# Mutating a minibinder against a Paenibacillus nucleotidyltransferase domain protein

Target, a polymerase beta nucleotidyltransferase domain-containing protein from Paenibacillus: MNGLTPEEKTHIVRYLVRHFRAYSIILFGSAAQASLRQDSNVDIAYLTDSSPAPEIHTSVKKELEQLLCREVALVNFAQAAPFYKTQIVSGGKLLYDQRPLDRQYILKKALKDYVLQAQG

Starting minibinder, 90 residues: MSKKEKKEKEALSVQILRIGLQYLGINPDDEDINEESEEFKEAMKDNSKKDLKLGLRVLKVLKRYRKGDKKAIKEMEKLAKEVIEMLENN

The two are predicted to dock like this:
């Protein structure tokens, strides 16, 4: 299997919406490129207005790892460094998007922050 | 411009173009999207027609680039500037 199944994607969305109130979810890395190998991580970024406790973040990560039978890199997008945000967006695939305007604002801000950092 | 600098500019242009498409809600790897696609119609709810037409031009150039058309590189650099302008104007 080089990519996630529709059922796996549905479970990811349900978990992240339920536990993080995620309004957008981006797959990145191997899963976004349908190039998963048996030992590949699944890389998932979520956008939220909430402030999930670290314990909840860890618990959801572990539940997803059990569901997917893989290690999961689970990223709160707002907390990622500017360069990492641009890698997630440019290499990612939008899995879920309930609030397009809020997503658009955050993506625009991520590019602006990245450009300012590159200028130094 | 050195070969390294040219490759970095090329890579940056690709990155900007892909970010622009993600901003518009368009999958950068979808080679079949057009104005009649459900993805495009959904994106019209949140984007101007002008910006979405820019998105279609970006998709076309990225498709040429992935197929190895080196002439696409200068077009990508021009379109990257247009994407930046789109983001600044929204």
């Amino acid at each position: 299997m080089n990519g996630l199944t529709p059922e796996e994607k549905t479970h990811i969305v349900r978990y992240l919406v339920r536990h993080f109130r995620a309004y957008s979810i981006i797959l990145f890395g191997s899963a976004a490129q349908a190039s998963l190998r048996q030992d590949s991580n699944v890389d998932i970024a979520y956008l939220t207005d909430s402030s999930p406790a670290p314990e909840i973040h860890t618990s959801v990560k572990k539940e997803l790892e059990q569901l997917l039978c893989r290690e999961v890199a689970l990223v709160n997008f707002a907390q990622a460094a500017p360069f990492y945000k641009t890698q997630i967006v440019s290499g990612g695939k939008l899995l879920y998007d309930q609030r397009p305007l809020d997503r658009q604002y955050i993506l625009k801000k991520a590019l602006k922050d990245y450009v300012l950092q590159a200028q130094g | 411009m050195s070969k390294k600098e040219k490759k970095e500019k090329e890579a940056l242009s690709v990155q900007i173009l892909r970010i622009g498409l993600q901003y518009l809600g368009i999958n950068p790897d979808d080679e079949d999207i057009n104005e009649e696609s459900e993805e495009f119609k959904e994106a019209m709810k949140d984007n101007s027609k002008k910006d979405l037409k820019l998105g279609l031009r970006v998709l076309k150039v990225l498709k040429r680039y992935r197929k190895g058309d080196k002439k696409a590189i200068k077009e990508m650099e021009k379109l990257a500037k247009e994407v930046i302008e789109m983001l600044e104007n929204n």

The site is mostly helical, spanning target Val89 to Leu94 and a surface from Pro100 to Gln119. The binder meets it through helices 1, 2 and 4 and adjoining loops. All structures and binding effects here are computed, and none is measured experimentally. Each candidate is built from and compared with the parent, the best design so far.

## Q22Y and Y23Q

In helix 1, binder Gln22 hydrogen-bonds to the target backbone at Val89 and Gly92, while Tyr23 rests against target Gln104 and Lys108. Computed binding goes down sharply. The candidate has no reliable pose, so neither mutation can be singled out.

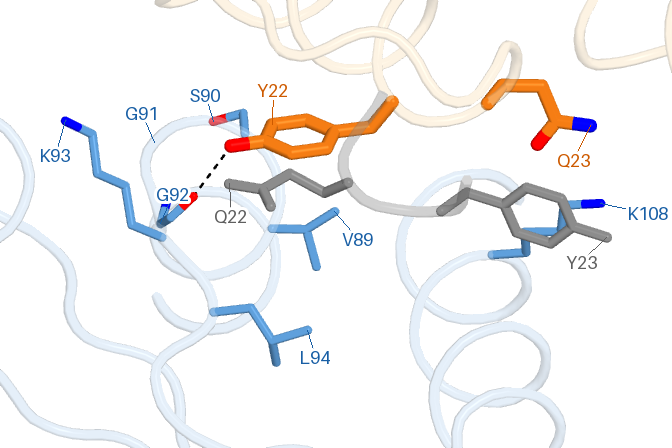
Q22Y and Y23Q, with old side chains gray, new ones orange, and target residues, including Val89, Gly92 and Lys108, blue. Throughout, dashed lines are the polar contacts of just the one model drawn; a bond that most other predictions lack is treated as absent in the text.

## L87Y and N90E

Binder Leu87, in helix 4, touches target Lys108 and Leu111, and the backbone of the binder's terminal Asn90 hydrogen-bonds to that lysine. This candidate is expected to be a much weaker binder. Its placement is too uncertain for contacts to explain why.

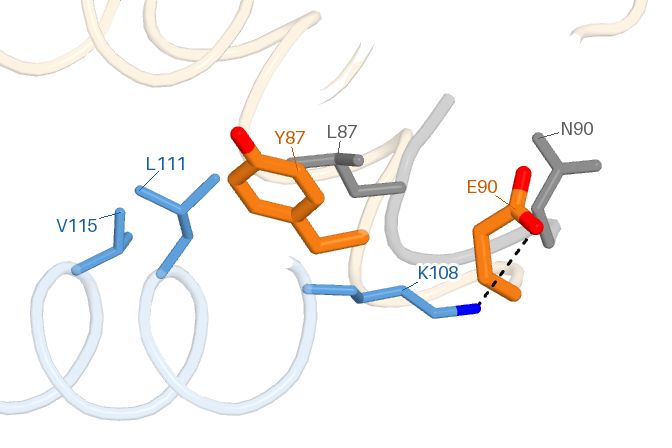
L87Y and N90E beside target Lys108, Leu111 and Val115.

## L12F and Y23F

Binder Leu12, in helix 1, lies against target Tyr114, and Tyr23 against target Gln104 and Lys108. Computed binding is about unchanged, and the parent stays. The pose shifts: Phe12 meets target Ala118, Phe23 keeps target Lys108, and binder Arg18 leaves target Ser90. Gains and losses may cancel.

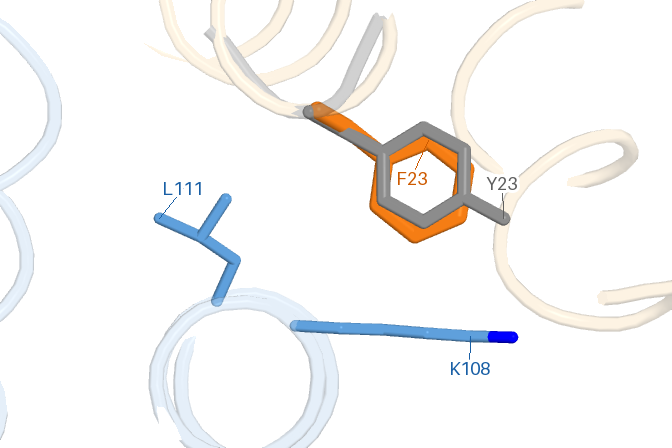
Y23F near target Lys108 and Leu111, with the old binder overlaid on the new pose.

## I19Q

Binder Ile19, in helix 1, sits among target Thr86, Val89, Ser90 and Leu111. With glutamine there, computed binding drops steeply. No dependable pose emerges, plausibly because a polar amide is costly to bury against valine and leucine.

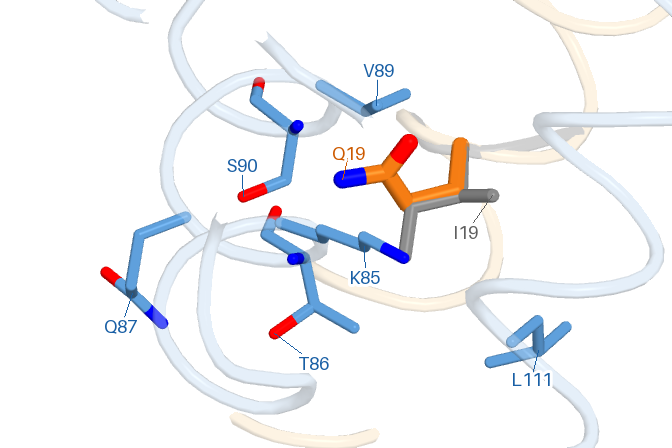
I19Q overlaid on the parent's pose, near target Thr86, Val89, Ser90 and Leu111.

## Q15Y and N27Q

Binder Gln15, in helix 1, only grazes target Thr86, Gln87, Ser90 and Tyr114, while loop residue Asn27 brushes target Lys93. The result is expected to be a weaker binder. Without a trustworthy pose, the cause remains open.

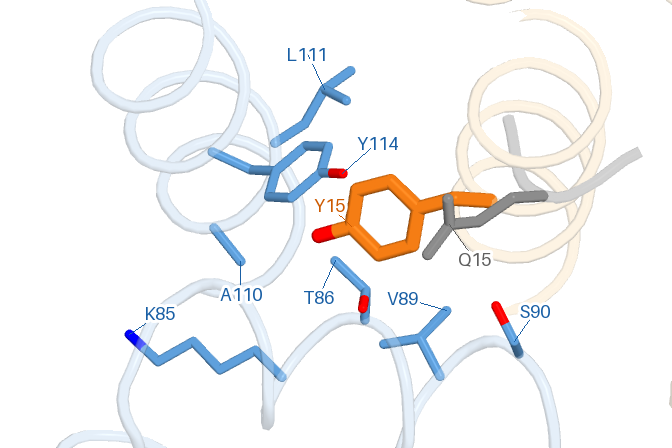
Q15Y near target Thr86, Ser90 and Tyr114.

## D46E and L87Y

Binder Asp46, in helix 2, touches target Pro100, and Leu87 touches target Lys108 and Leu111. Computed binding goes down, and the docking is uncertain. Both candidates with L87Y lose ground, so tyrosine may fit poorly here, though it is never tested alone.

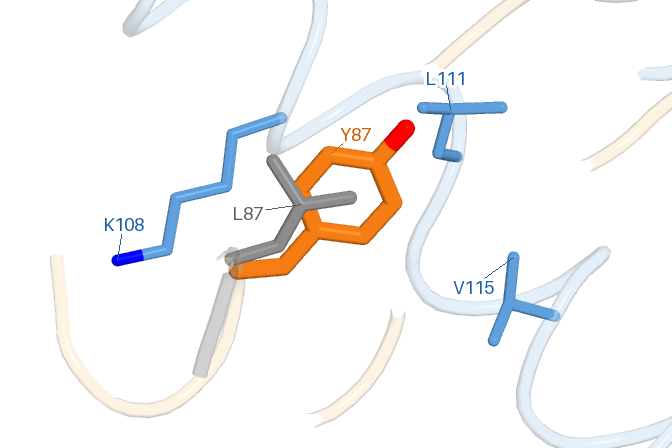
L87Y beside target Lys108, Leu111 and Val115.

## Y23A and N47S

Binder Tyr23 has backbone hydrogen bonds to target Arg103 and Gln104, and the binder's loop residue Asn47 also bonds to that glutamine. A much weaker binder is expected. The complex is poorly defined; losing the ring's packing surface, the amide's reach, or both could be responsible.

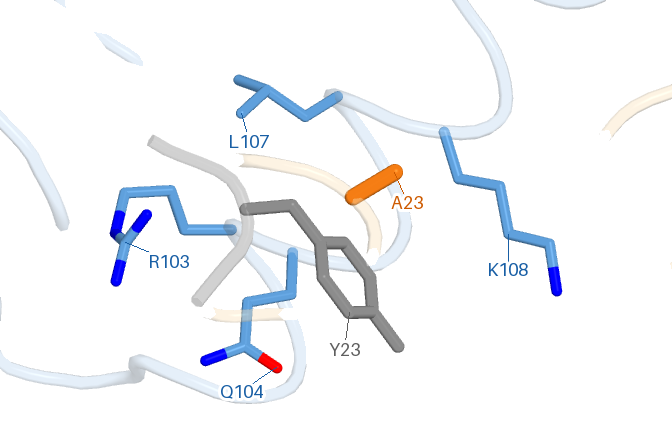
Y23A among target Arg103, Gln104, Leu107 and Lys108.

## I19W

Tryptophan replaces binder Ile19 on the patch around target Val89 and Leu111. Computed binding holds about level, so the mutation is not kept. Trp19 retains both contacts, trades target Ser90 for Lys85 and Ala110, and hydrogen-bonds to the backbone of target Leu107. The patch seems to accept extra hydrophobic bulk without rewarding it.

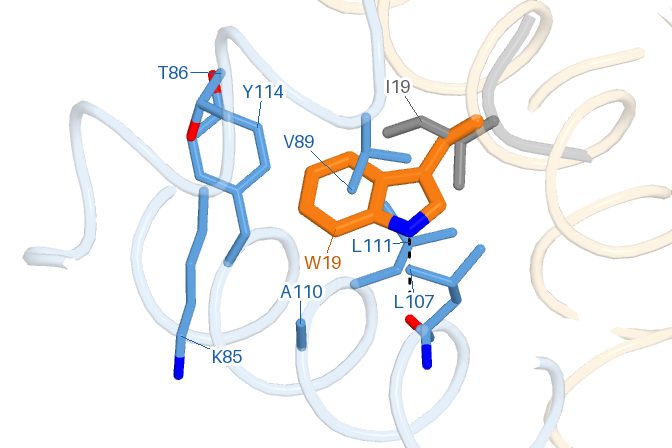
I19W among target Lys85, Val89, Leu107, Ala110 and Leu111.

## Y23H and D46A

Binder Tyr23 leans on target Gln104 and Lys108, and Asp46 on target Pro100. Computed binding falls a long way, with no credible pose. Since only the phenylalanine candidate holds level after replacing Tyr23, a large, mostly nonpolar ring may matter, although every comparison includes a second mutation.

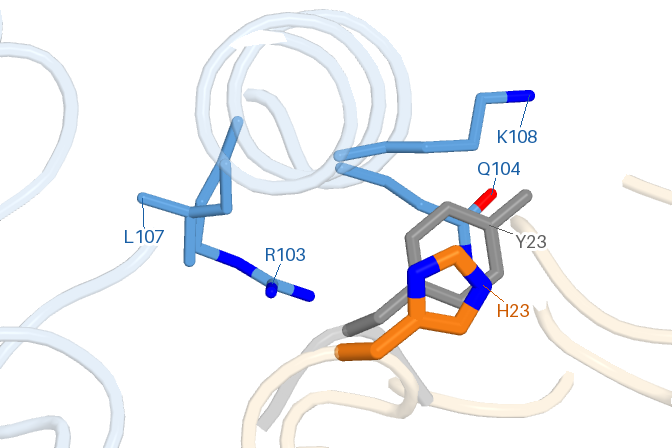
Y23H among target Arg103, Gln104, Leu107 and Lys108.

## R18N and D46F

Binder Arg18, in helix 1, hydrogen-bonds to the backbone of target Ser90, while Asp46 touches target Pro100. This candidate is expected to be a much stronger binder and becomes the parent.

Phe46 covers target Pro100 and Leu101, whereas Asn18 makes no lasting contact. Binder Asp29 gains a salt bridge to target Lys93 and Ile84 reaches target Gln119, though Leu87 leaves target Leu111. A ring probably suits the nonpolar proline and leucine better than a carboxylate does, but the two mutations' effects cannot be separated.

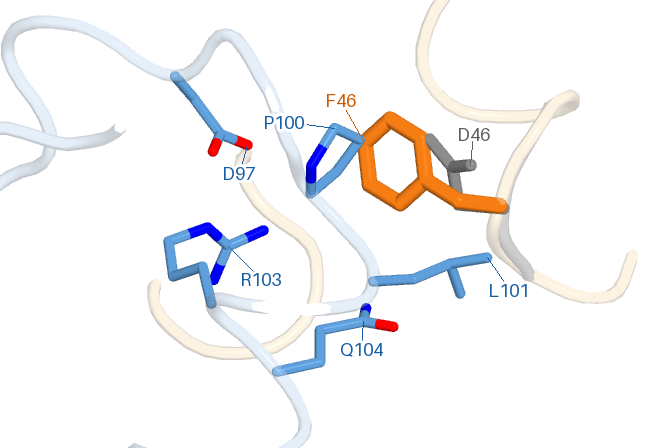
D46F near target Pro100, Leu101 and Gln104.

## I19V and Q22E

Binder Ile19 now touches target Val89, Leu111 and Tyr114, and Gln22 hydrogen-bonds to the backbone of target Gly92. Computed binding goes down markedly. Val19 meets target Leu111 and Val115, Glu22 touches only target Ser90, and binder Tyr23 loses its backbone hydrogen bonds. Glutamate may be the problem, since its negative charge is a poor match for backbone carbonyls.

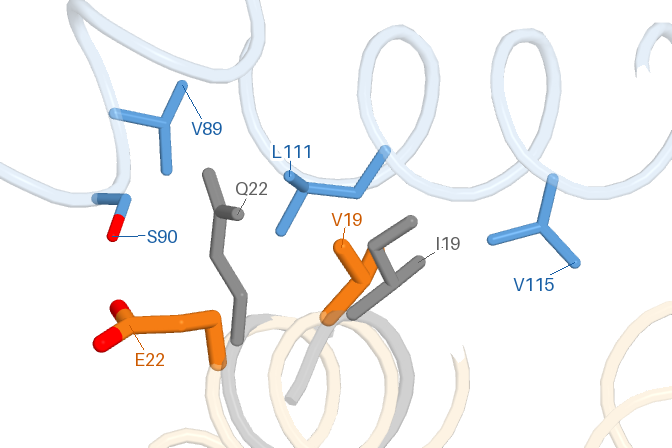
Q22E and I19V near target Val89, Ser90, Leu111 and Val115, with the old binder overlaid on the new pose.

## Q22I

Besides bonding to target Gly92, binder Gln22 rests on target Val89. With isoleucine, computed binding goes up, and the mutation is carried forward.

Ile22 fits against target Val89, Gly92 and Lys93 and preserves a backbone hydrogen bond to target Arg103. Binder Asn18 now bonds to the target backbone at Val89 and Gly92, and Ile16 reaches target Ala118. The gain likely reflects better nonpolar packing, with Asn18 taking over the lost amide's role.

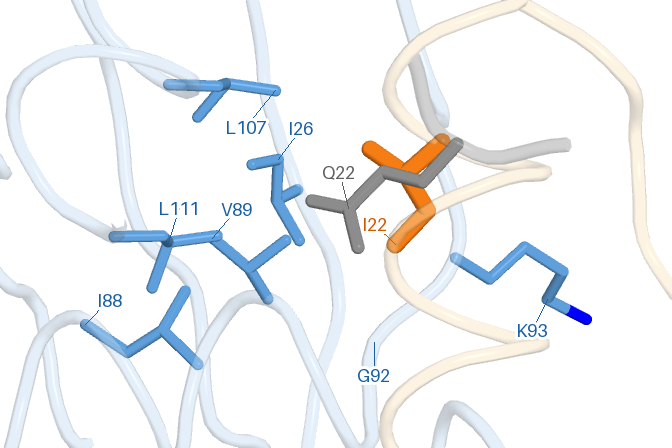
Q22I near target Val89, Gly92, Lys93 and Leu107.

## Q15I and G25Y

In this parent, binder Gln15 touches target Ser90 and hydrogen-bonds to target Tyr114; loop residue Gly25 skims target Leu94 and Arg103. The pair is expected to give a far weaker binder. No pose is convincing, but a lost hydrogen bond or crowding at the loop could contribute.

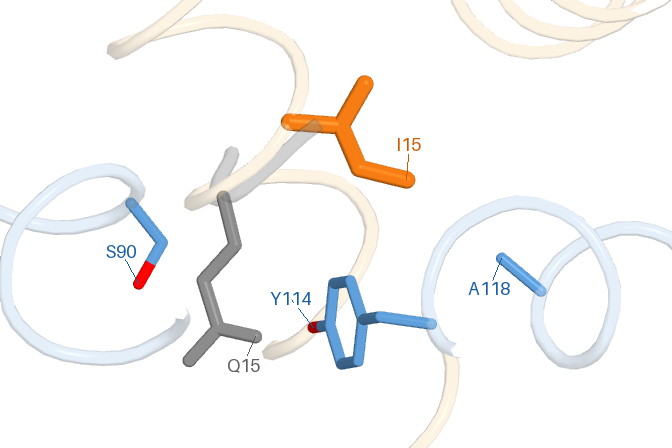
Q15I overlaid on the parent's pose, near target Ser90, Tyr114 and Ala118.

## L12K

Binder Leu12 contacts target Tyr114 and Ala118. Computed binding scarcely moves, and leucine stays. Lys12 touches the same residues, perhaps because its hydrocarbon stem can stand in for leucine.

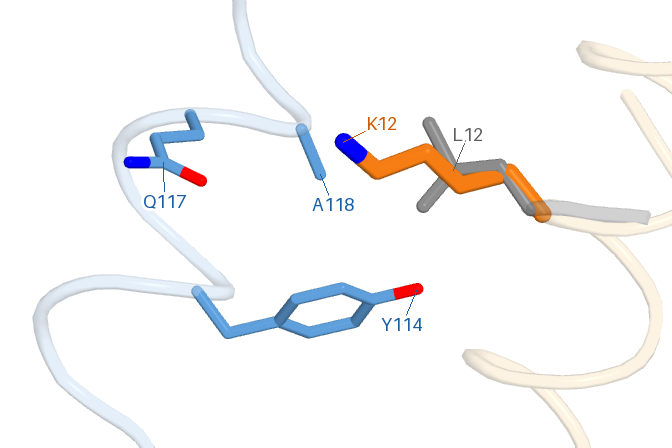
L12K beside target Tyr114, Gln117 and Ala118.

## I16M and I19V

In helix 1, binder Ile16 touches target Ala118, and Ile19 touches target Val89, Ser90, Leu111 and Tyr114. A stronger binder is expected, and both mutations join the parent.

Met16 lies against target Tyr114 and Val115, while Val19 keeps all its predecessor's partners except that tyrosine. Binder Leu12 loses its packing and Gln15 its hydrogen bond. Flexible methionine may cover surface that the smaller valine vacates, though neither mutation is isolated.

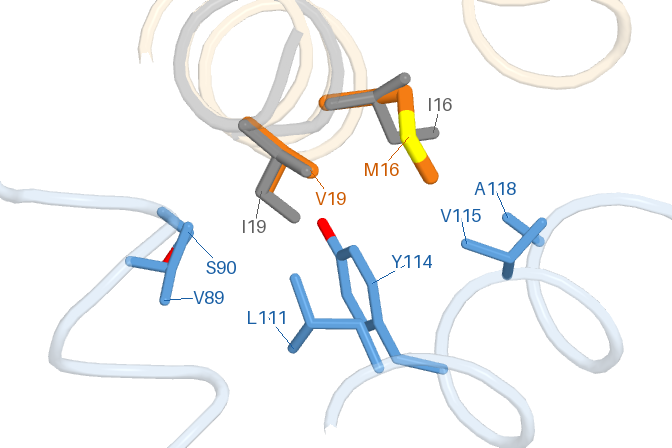
I19V and I16M near target Val89, Leu111, Tyr114 and Val115.

## L12K alongside Met16 and Val19

Binder Leu12 now only brushes target Tyr114. Computed binding is essentially the same with lysine, so the parent is retained. Lys12 is equally peripheral, which probably explains the indifference.

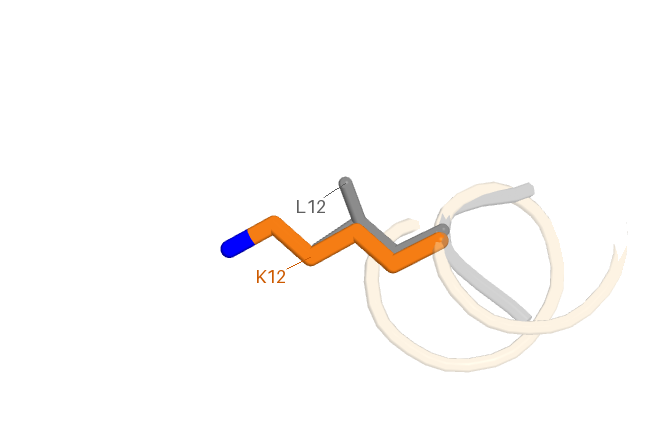
L12K, with no target residue near enough to draw.

## The resulting design

The best design carries I16M, R18N, I19V, Q22I and D46F. Its interface is confidently modelled, and it is expected to be a much stronger binder than the start.

Final sequence: MSKKEKKEKEALSVQMLNVGLIYLGINPDDEDINEESEEFKEAMKFNSKKDLKLGLRVLKVLKRYRKGDKKAIKEMEKLAKEVIEMLENN

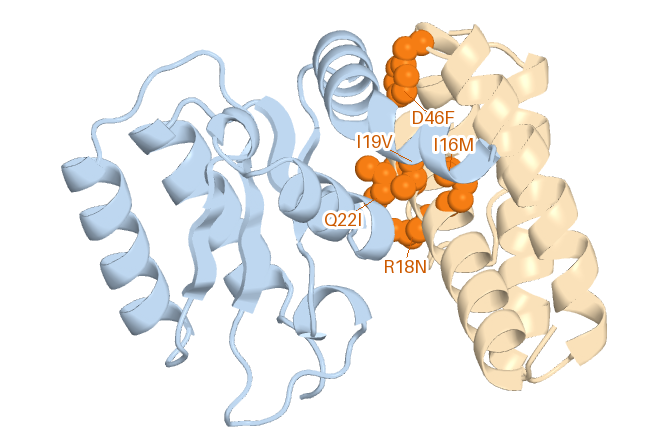
The final complex, with the target pale blue, the binder pale orange and mutated side chains as orange spheres.

## What this target wants from a binder

The predictions favor a nonpolar face on binder helix 1: isoleucine at 22 against target Val89 and Lys93, a hydrophobic residue at 19 against target Val89 and Leu111, and methionine at 16, paired with Val19, against target Tyr114 and Val115. They also favor tyrosine or phenylalanine at binder position 23 and, together with Asn18, phenylalanine at 46 over target Pro100 and Leu101.

Polar contacts complete the modelled interface, with binder Asn18 bonding to the target backbone, Asp29 to target Lys93 and Asn47 to target Gln104. Binder position 12 is tolerant.

The clearest thing to avoid is glutamine at binder position 19. On evidence from paired mutations only, the predictions also disfavor glutamate or tyrosine at 22, smaller or more polar replacements at 23, tyrosine at 25 or 87, and exchanging Gln15 for tyrosine or isoleucine.